# Fitting a minibinder's sheet to DNA-deoxyinosine glycosylase

This site on a DNA-deoxyinosine glycosylase from Pseudomonadota posed a problem of mixed chemistry. Its helices placed aliphatic side chains beside lysines, while its loops carried acidic, basic and nonpolar groups. A binder has to cover such a surface without stripping water from polar atoms that it cannot partner.

Target sequence: MNSPAFLPDHAADARKRCFDPVVDANTRLLILGSLPGEKSLAHSQYYAHPQNKFWMLLGEVLGVELKSLPYVERLATLLAHGVGLWDVVAQAQRTGSLDSNIRARDDNDLVALAASLPQLQTIAFNGGTAAKLGIKVLGEHAQRYRIVSLPSSSPAYTLAYAQKLQAWLSLRGQQELAAR

Starting 67-residue minibinder: DRRLRRARREARRFAEREARRRGASEPPVLIYRRRNLAIYALPDETIYLFEFRDGRLVDRERFPLGD

Co-folded model of the target and the binder:
């Protein structure tokens, strides 16, 4: 292999491309990005880029000032509100295996994770790339869930904050059973 | 089997040519693979998704890294 992507000399870097999912048995809404950005990987934190509006947007959705909390408390707050986090393709390197081929795996880590969450109803994609990748990765299993495509919280997606927020607020309907 | 391996090589070679065309000194990274999909991340964070059906490459899409 002339240009190896998953050789042992990249094992630590490959593992850094793989965040653990932030979920629990009460997770009802799973928010997925496509894969971690380099700043998020460098800080080992979801959406760590200072200009990424994820924490501001989700804070508005939940009615909590998430950005003012330490990161660990942000995650605990999400879980308490039934919200989980992961990325569509980050899971490929989580096992620590040096096998650069995932070619023999028939199971889908995202499908398996979603199936393991007994309360999961909605999968929301943070950004168009995440949605396109995630729907293809989920395949036929996507129809088990309500799929929501959100404008990306990333600064690279230049839609005005107010317009991003208007779309993100659609997630509130996932939290109110009486509003059905 | 044999067709899928050939199609996977084709996808890899395409991603490698694209990385070189974009001036990269490092190869693309295979970040996801199943029988029906392969996803490569290029050094400039461009994403290529390759879809396979019946062991043949049937679709190729390019995306920016959105997150």
């Amino acid at each position: 292999m002339n240009s190896p992507a998953f050789l042992p000399d990249h094992a630590a870097d490959a593992r850094k491309r793989c965040f653990d999912p932030v979920v629990d048995a009460n997770t009802r809404l799973l928010i997925l990005g496509s894969l971690p950005g380099e700043k998020s990987l460098a800080h080992s934190q979801y959406y760590a880029h200072p200009q990424n509006k994820f924490w501001m947007l989700l804070g508005e959705v939940l009615g909590v000032e998430l950005k003012s909390l330490p990161y660990v408390e942000r995650l605990a707050t999400l879980l308490a509100h039934g919200v989980g986090l992961w990325d569509v393709v980050a899971q490929a390197q989580r096992t620590g295996s040096l096998d650069s081929n995932i070619r023999a795996r028939d199971d889908n880590d995202l499908v398996a994770l979603a199936a393991s969450l007994p309360q999961l109803q909605t999968i929301a994609f943070n950004g168009g790339t995440a949605a396109k990748l995630g729907i293809k990765v989920l395949g036929e299993h996507a129809q088990r869930y309500r799929i929501v495509s959100l404008p990306s919280s990333s600064p690279a997606y230049t839609l005005a904050y107010a317009q991003k927020l208007q779309a993100w607020l659609s997630l509130r309907g996932q939290q109110e059973l009486a509003a059905r | 089997d044999r067709r899928l391996r050939r199609a996977r090589r084709e996808a890899r070679r395409f991603a490698e040519r694209e990385a070189r065309r974009r001036g990269a000194s490092e190869p693309p990274v295979l970040i996801y693979r199943r029988r029906n999909l392969a996803i490569y991340a290029l050094p400039d964070e461009t994403i290529y998704l390759f879809e396979f059906r019946d062991g043949r490459l049937v679709d190729r899409e390019r995306f920016p890294l959105g997150d």

In the starting model, the binder's Ile39, Ile47, Leu49 and Phe63 gathered around the target's helical Leu133, and binder Glu51 paired with target Lys136. The binder's first strand and C-terminal tail reached nearby target loops.

Every structure and effect on binding described here came from computation, not from experiment. Each mutant was built on and compared with the baseline, the best design up to that point.

## P64Q/D67Y

Predicted binding was essentially unchanged by P64Q/D67Y, and the starting design remained the baseline. On binder strand 4, Gln64 kept proline's backbone hydrogen bond to target Thr129. In the tail, Tyr67 replaced an aspartate that had sat near the like-charged target Asp87 and, in a shifted pose, made a main-chain hydrogen bond with target Gly128. These apparent gains brought no net benefit.

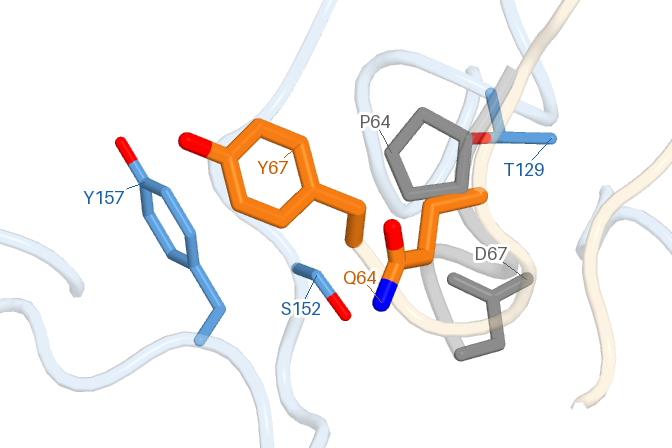
P64Q/D67Y near target Thr129, Ser152 and Tyr157, with the old binder overlaid on the new pose, old side chains in gray, new ones in orange and target residues in blue. In every panel, a dashed line is a polar contact in that particular model; the text goes by what most predictions agree on, which may be fewer bonds.

## I31V/D67L

The I31V/D67L mutant scored above the baseline and replaced it. On strand 1, Val31 rested against target Val89 as isoleucine had. The binder shifted, and its Leu67 made the main-chain bond with target Gly128 while also packing against Ala156 and Tyr157. Tyrosine had likewise removed the charge and made that bond, so the added nonpolar packing seemed the likeliest explanation, although neither change was tested alone.

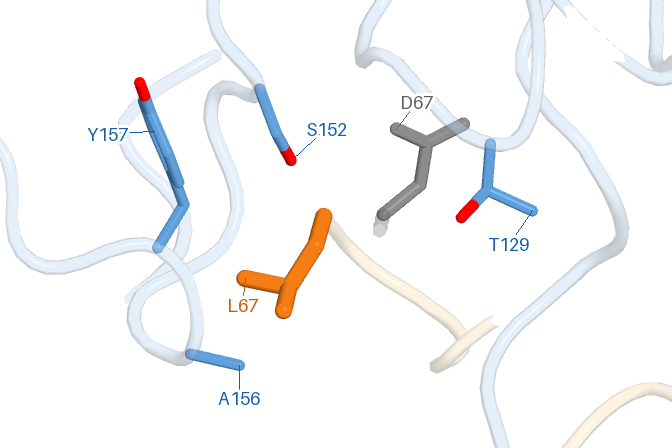
D67L beside target Thr129, Ser152, Ala156 and Tyr157, with the old binder superimposed.

## R34S/D59P

R34S/D59P reduced predicted binding and was discarded. Arg34, on strand 1, had lain against target Arg105 and hydrogen-bonded to its backbone and that of Asp107; serine held no lasting contact in the altered pose. Pro59 lost aspartate's marginal contact with target Lys136 and put a residue without an amide hydrogen into strand 4. Either change could have been responsible.

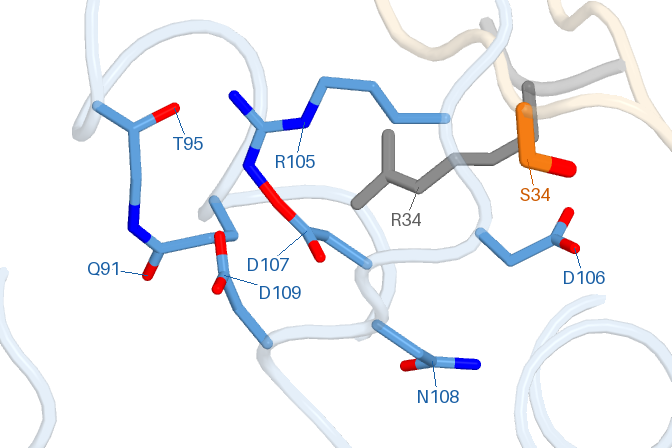
R34S and the target loop from Arg105 to Asp109.

## I39W

I39W was predicted to be strongly deleterious and was dropped. Ile39, on strand 2, had only grazed target Val89 and Leu133 in the baseline, which might have suggested room to grow. With tryptophan, however, the binder could not be placed reliably. The indole may have been too bulky, but there was no trustworthy model to confirm it.

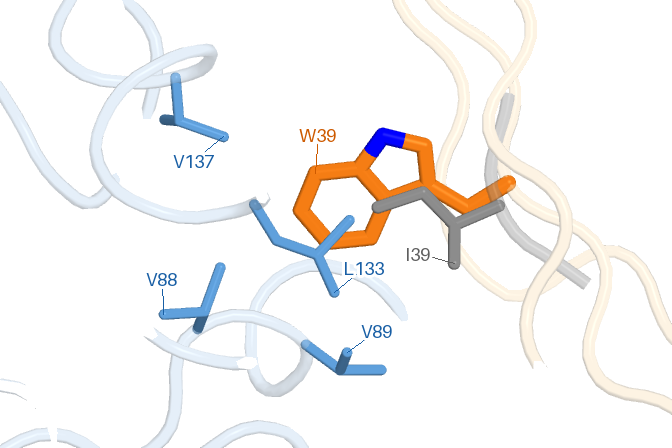
I39W with target Val88, Val89, Leu133 and Val137.

## V29Y/R34W

With V29Y/R34W, predicted binding was weaker, so the baseline stood. Both changes lay on strand 1, and the pose moved. Tyr29 reached target Arg15, where valine had lacked a stable partner. Trp34 exchanged arginine's contacts for packing along target Asp106, Asp107 and Asn108, with hydrogen bonds to that loop's backbone. These contacts did not explain the decline, though losing a positive charge beside an acidic loop may have mattered.

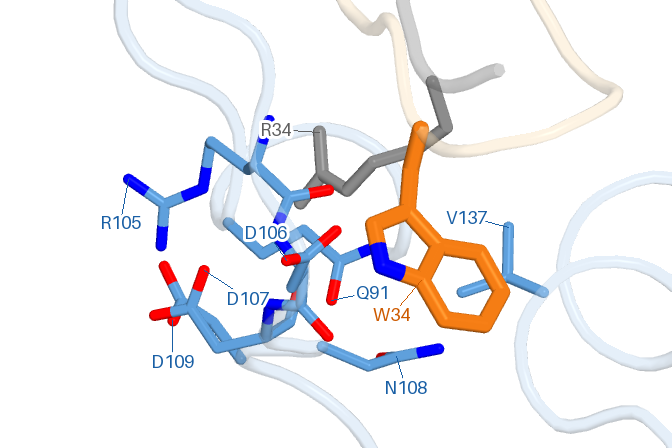
R34W alongside target Arg105, Asp106, Asp107, Asn108 and Asp109.

## A41L

A41L improved predicted binding and was carried forward. On strand 2, both alanine and leucine merely brushed target Leu35, so direct contact offered little explanation. The binder did settle differently, and the larger side chain may have helped by adjusting how the sheet sat.

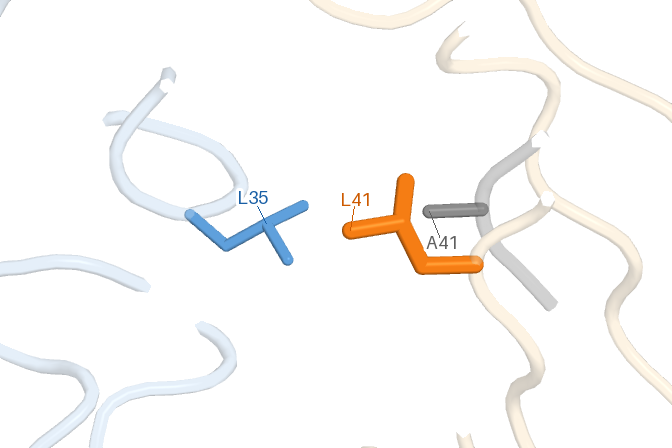
A41L next to target Leu35.

## L49V

L49V scored far below the baseline and was rejected. From strand 3, Leu49 had pressed against target Leu133 and Lys136, whereas the shorter valine scarcely reached them. New packing between binder Val31 and target Gln91 did not compensate. Valine generally suits a strand, so lost reach toward the helix was the more plausible cause.

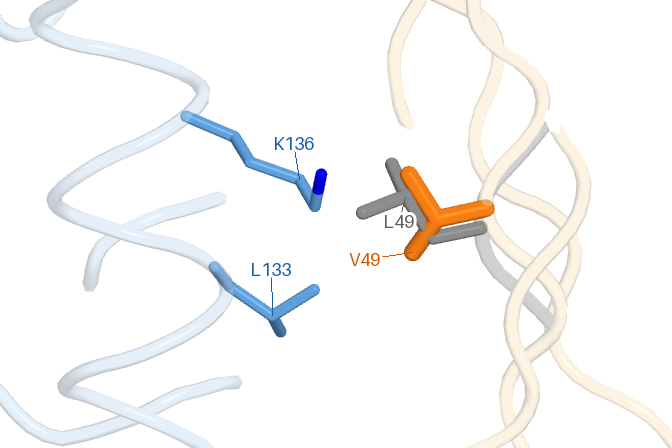
L49V opposite target Leu133 and Lys136.

## P64E

P64E was predicted to be beneficial and joined the baseline. Glu64 preserved the backbone hydrogen bond to target Thr129, while binder Arg33 lost a salt bridge to target Asp99, leaving the gain unexplained by contacts. Glutamine here had brought no benefit, albeit alongside another change, so negative charge near the target's helical lysines may have counted for more than removing proline.

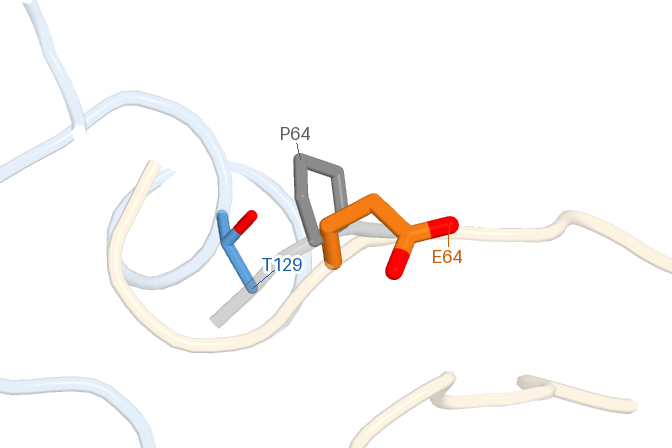
P64E beside target Thr129.

## L37A

Predicted binding was much weaker with L37A, and leucine was retained. Leu37, on strand 2, had covered target Lys136 and Val137; alanine engaged neither, although binder Tyr32 picked up target Gln91. Lysine's long hydrocarbon stem offers a useful packing surface, and uncovering it and the adjacent valine probably caused the loss.

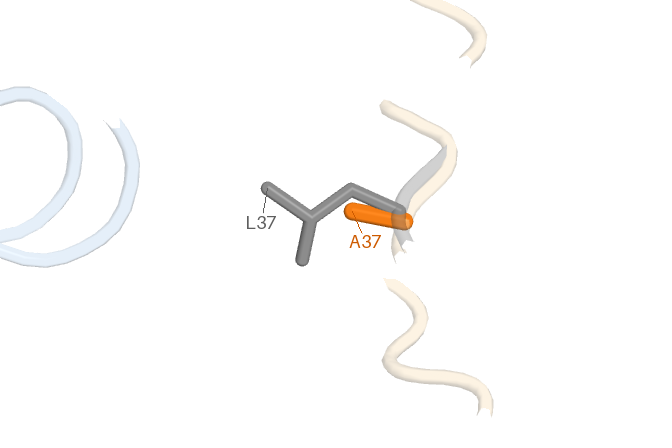
L37A with the old binder overlaid and no target residue near enough to draw.

## V29E/L57Q

V29E/L57Q gave stronger predicted binding and became the baseline. Binder Val29 had by then been skimming target Gln93, Leu98 and Ile102; glutamate instead formed a salt bridge with target Arg17. Position 57, on strand 4, had no persistent target contact before or after, but binder Asp59 and Glu61 now paired with target Lys136. Better charge matching was a reasonable reading, though the credit could not be divided between the changes.

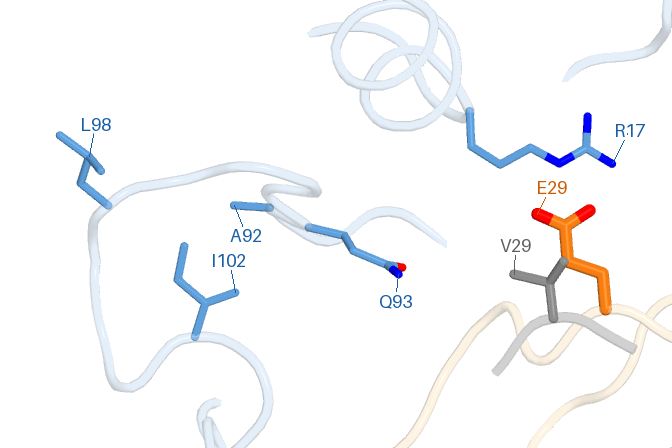
V29E among target Arg17, Ala92, Gln93, Leu98 and Ile102.

## L41A/L67D

L41A/L67D, which restored two starting residues, sharply reduced predicted binding and was not kept. Ala41 lost leucine's glancing contacts with target Arg17 and Leu35. Asp67 gave up the bond to target Gly128 and the packing on Ala156 and Tyr157, only just reaching Ser152. This agreed with the earlier gains without showing which leucine mattered more.

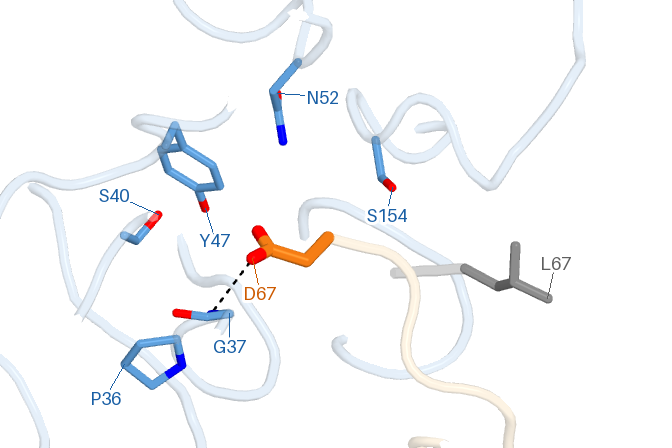
L67D with target Pro36, Gly37, Ser40, Tyr47, Asn52 and Ser154, the old binder superimposed.

## R34N/L49Q

The R34N/L49Q mutant scored far below the baseline and was set aside. Binder Arg34 had stretched along target Asp106 to Asn108 and formed a salt bridge with Asp109; asparagine only grazed Asp107. Gln49 still met target Leu133 but lost leucine's contact with Lys136, which also lost its bridge to binder Glu61. Both the loop and helix contacts suffered, and each probably contributed.

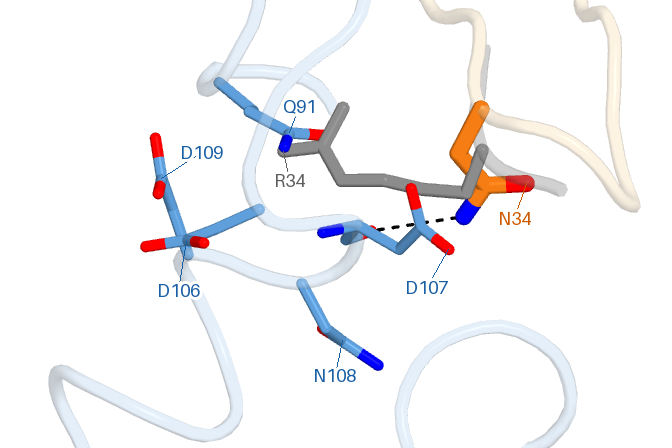
R34N near target Gln91 and Asp106 through Asp109.

## L49F

L49F was predicted to be deleterious, and leucine stayed. Phenylalanine contacted the same target residues, Leu133 and Lys136, but its neighbors were disturbed: binder Leu37 and Glu51 let go of Lys136, and binder Ile47 of Leu133. Together with the valine result, this suggested a space closely matched to leucine.

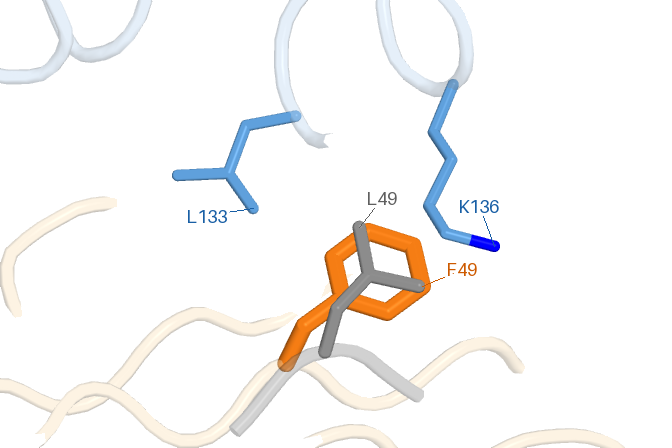
L49F facing target Leu133 and Lys136.

## E29R/E51L

Predicted binding was greatly reduced by E29R/E51L, so neither change was adopted. Arg29 lay against target Arg17 and hydrogen-bonded to the backbone of target Ala14, putting like charges where a salt bridge had been. On strand 3, Leu51 lost glutamate's bridge to target Lys136, and binder Leu37 and Asp59 also disengaged from that lysine. Lost charge pairing probably outweighed new contacts with target Asp106 and Leu35.

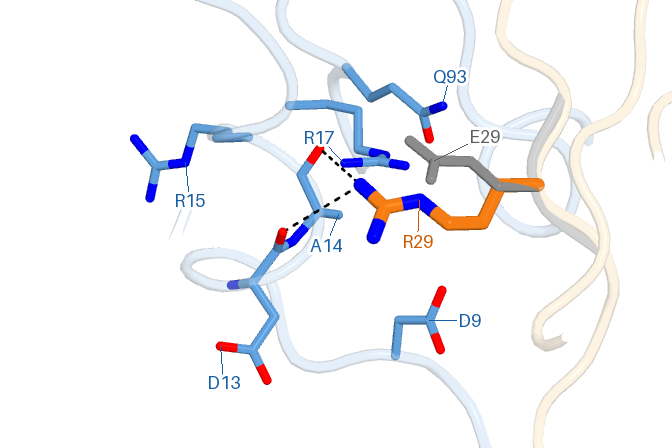
E29R near target Ala14, Arg15, Arg17 and Gln93, with the old binder overlaid.

## E29W/R33W

E29W/R33W scored below the baseline and went no further. Trp29 traded the salt bridge for packing against target Arg17, Ala92, Gln93 and Arg94. Also on strand 1, Trp33 replaced an unengaged arginine, touching target Ile102 and hydrogen-bonding to the backbone of Arg103. Other binder residues gained contacts with target Arg94 and Thr95. The broader footprint apparently did not repay the lost glutamate or the cost of accommodating the indoles.

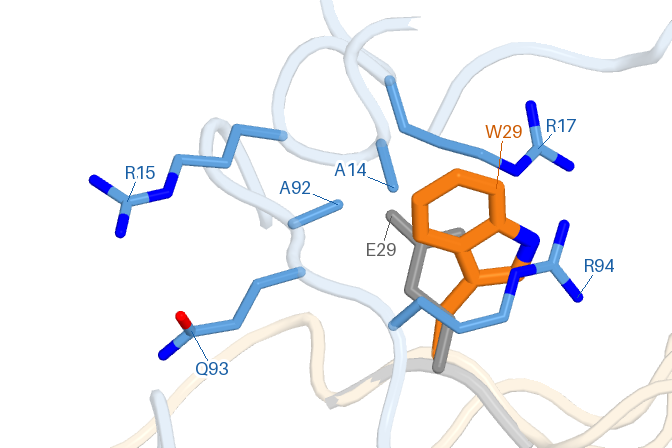
E29W amid target Arg17, Ala92, Gln93 and Arg94, with the old binder superimposed.

## Y32P/R34N

Y32P/R34N left predicted binding far weaker and was rejected. The pose changed, with Pro32 meeting target Ile102 where tyrosine had covered Val137. Asn34 lost arginine's bridge to target Asp109 and made only fleeting contacts. Proline may also have distorted strand 1, but the two effects could not be separated.

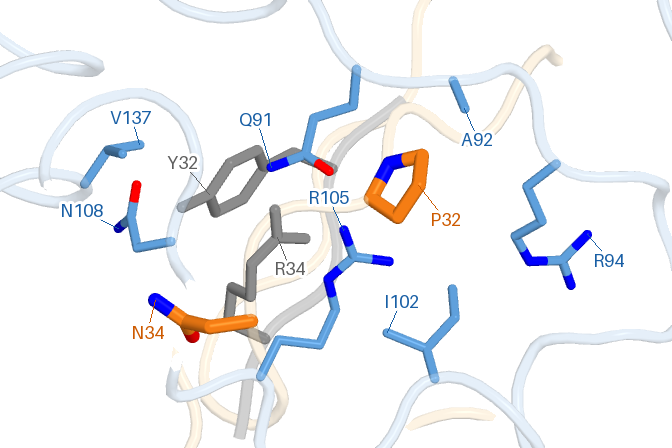
Y32P/R34N with target Ile102, Arg105, Asn108 and Val137.

## The design with V29E/I31V/A41L/L57Q/P64E/D67L

The best design was the baseline established by V29E/L57Q. It scored far above the starting design, and its interface was predicted with confidence.

Final sequence: DRRLRRARREARRFAEREARRRGASEPPELVYRRRNLAIYLLPDETIYLFEFRDGRQVDRERFELGL

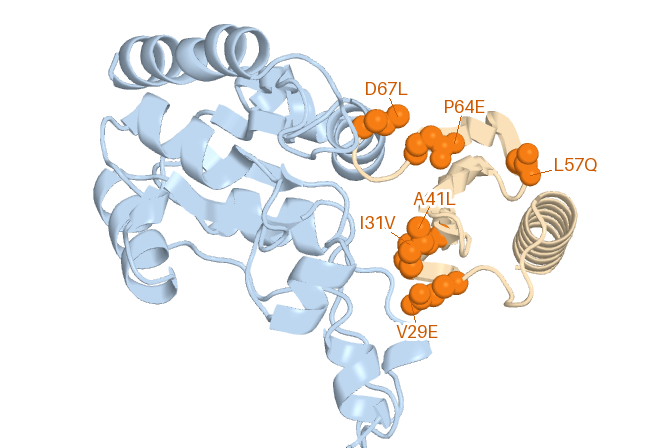
The whole final complex, with the target in pale blue, the binder in pale orange and side chains that differ from the start as orange spheres.

Overall, the predictions favored a closely fitted nonpolar center, with binder Leu37 and Leu49, accompanied by Tyr32, Ile47 and Phe63, covering the target helix that bears Leu133, Lys136 and Val137. Around it they favored complementary charges: binder Glu29 for target Arg17, binder Arg34 for the acidic stretch ending at target Asp109, and binder Glu51, Asp59 and Glu61 for target Lys136. Binder positions 64 to 67 held on through backbone hydrogen bonds, and the preferred tail ended in a leucine against target Ala156 and Tyr157. The binder's Leu41 and Glu64 also helped, for less evident reasons.

The models argued against shortening the binder's Leu37 or Leu49, or placing large aromatics at its positions 39 and 49. Paired changes also cautioned against giving up the salt bridges or introducing proline into the strands. Matching size and charge served predicted binding better than adding contacts with bulky rings.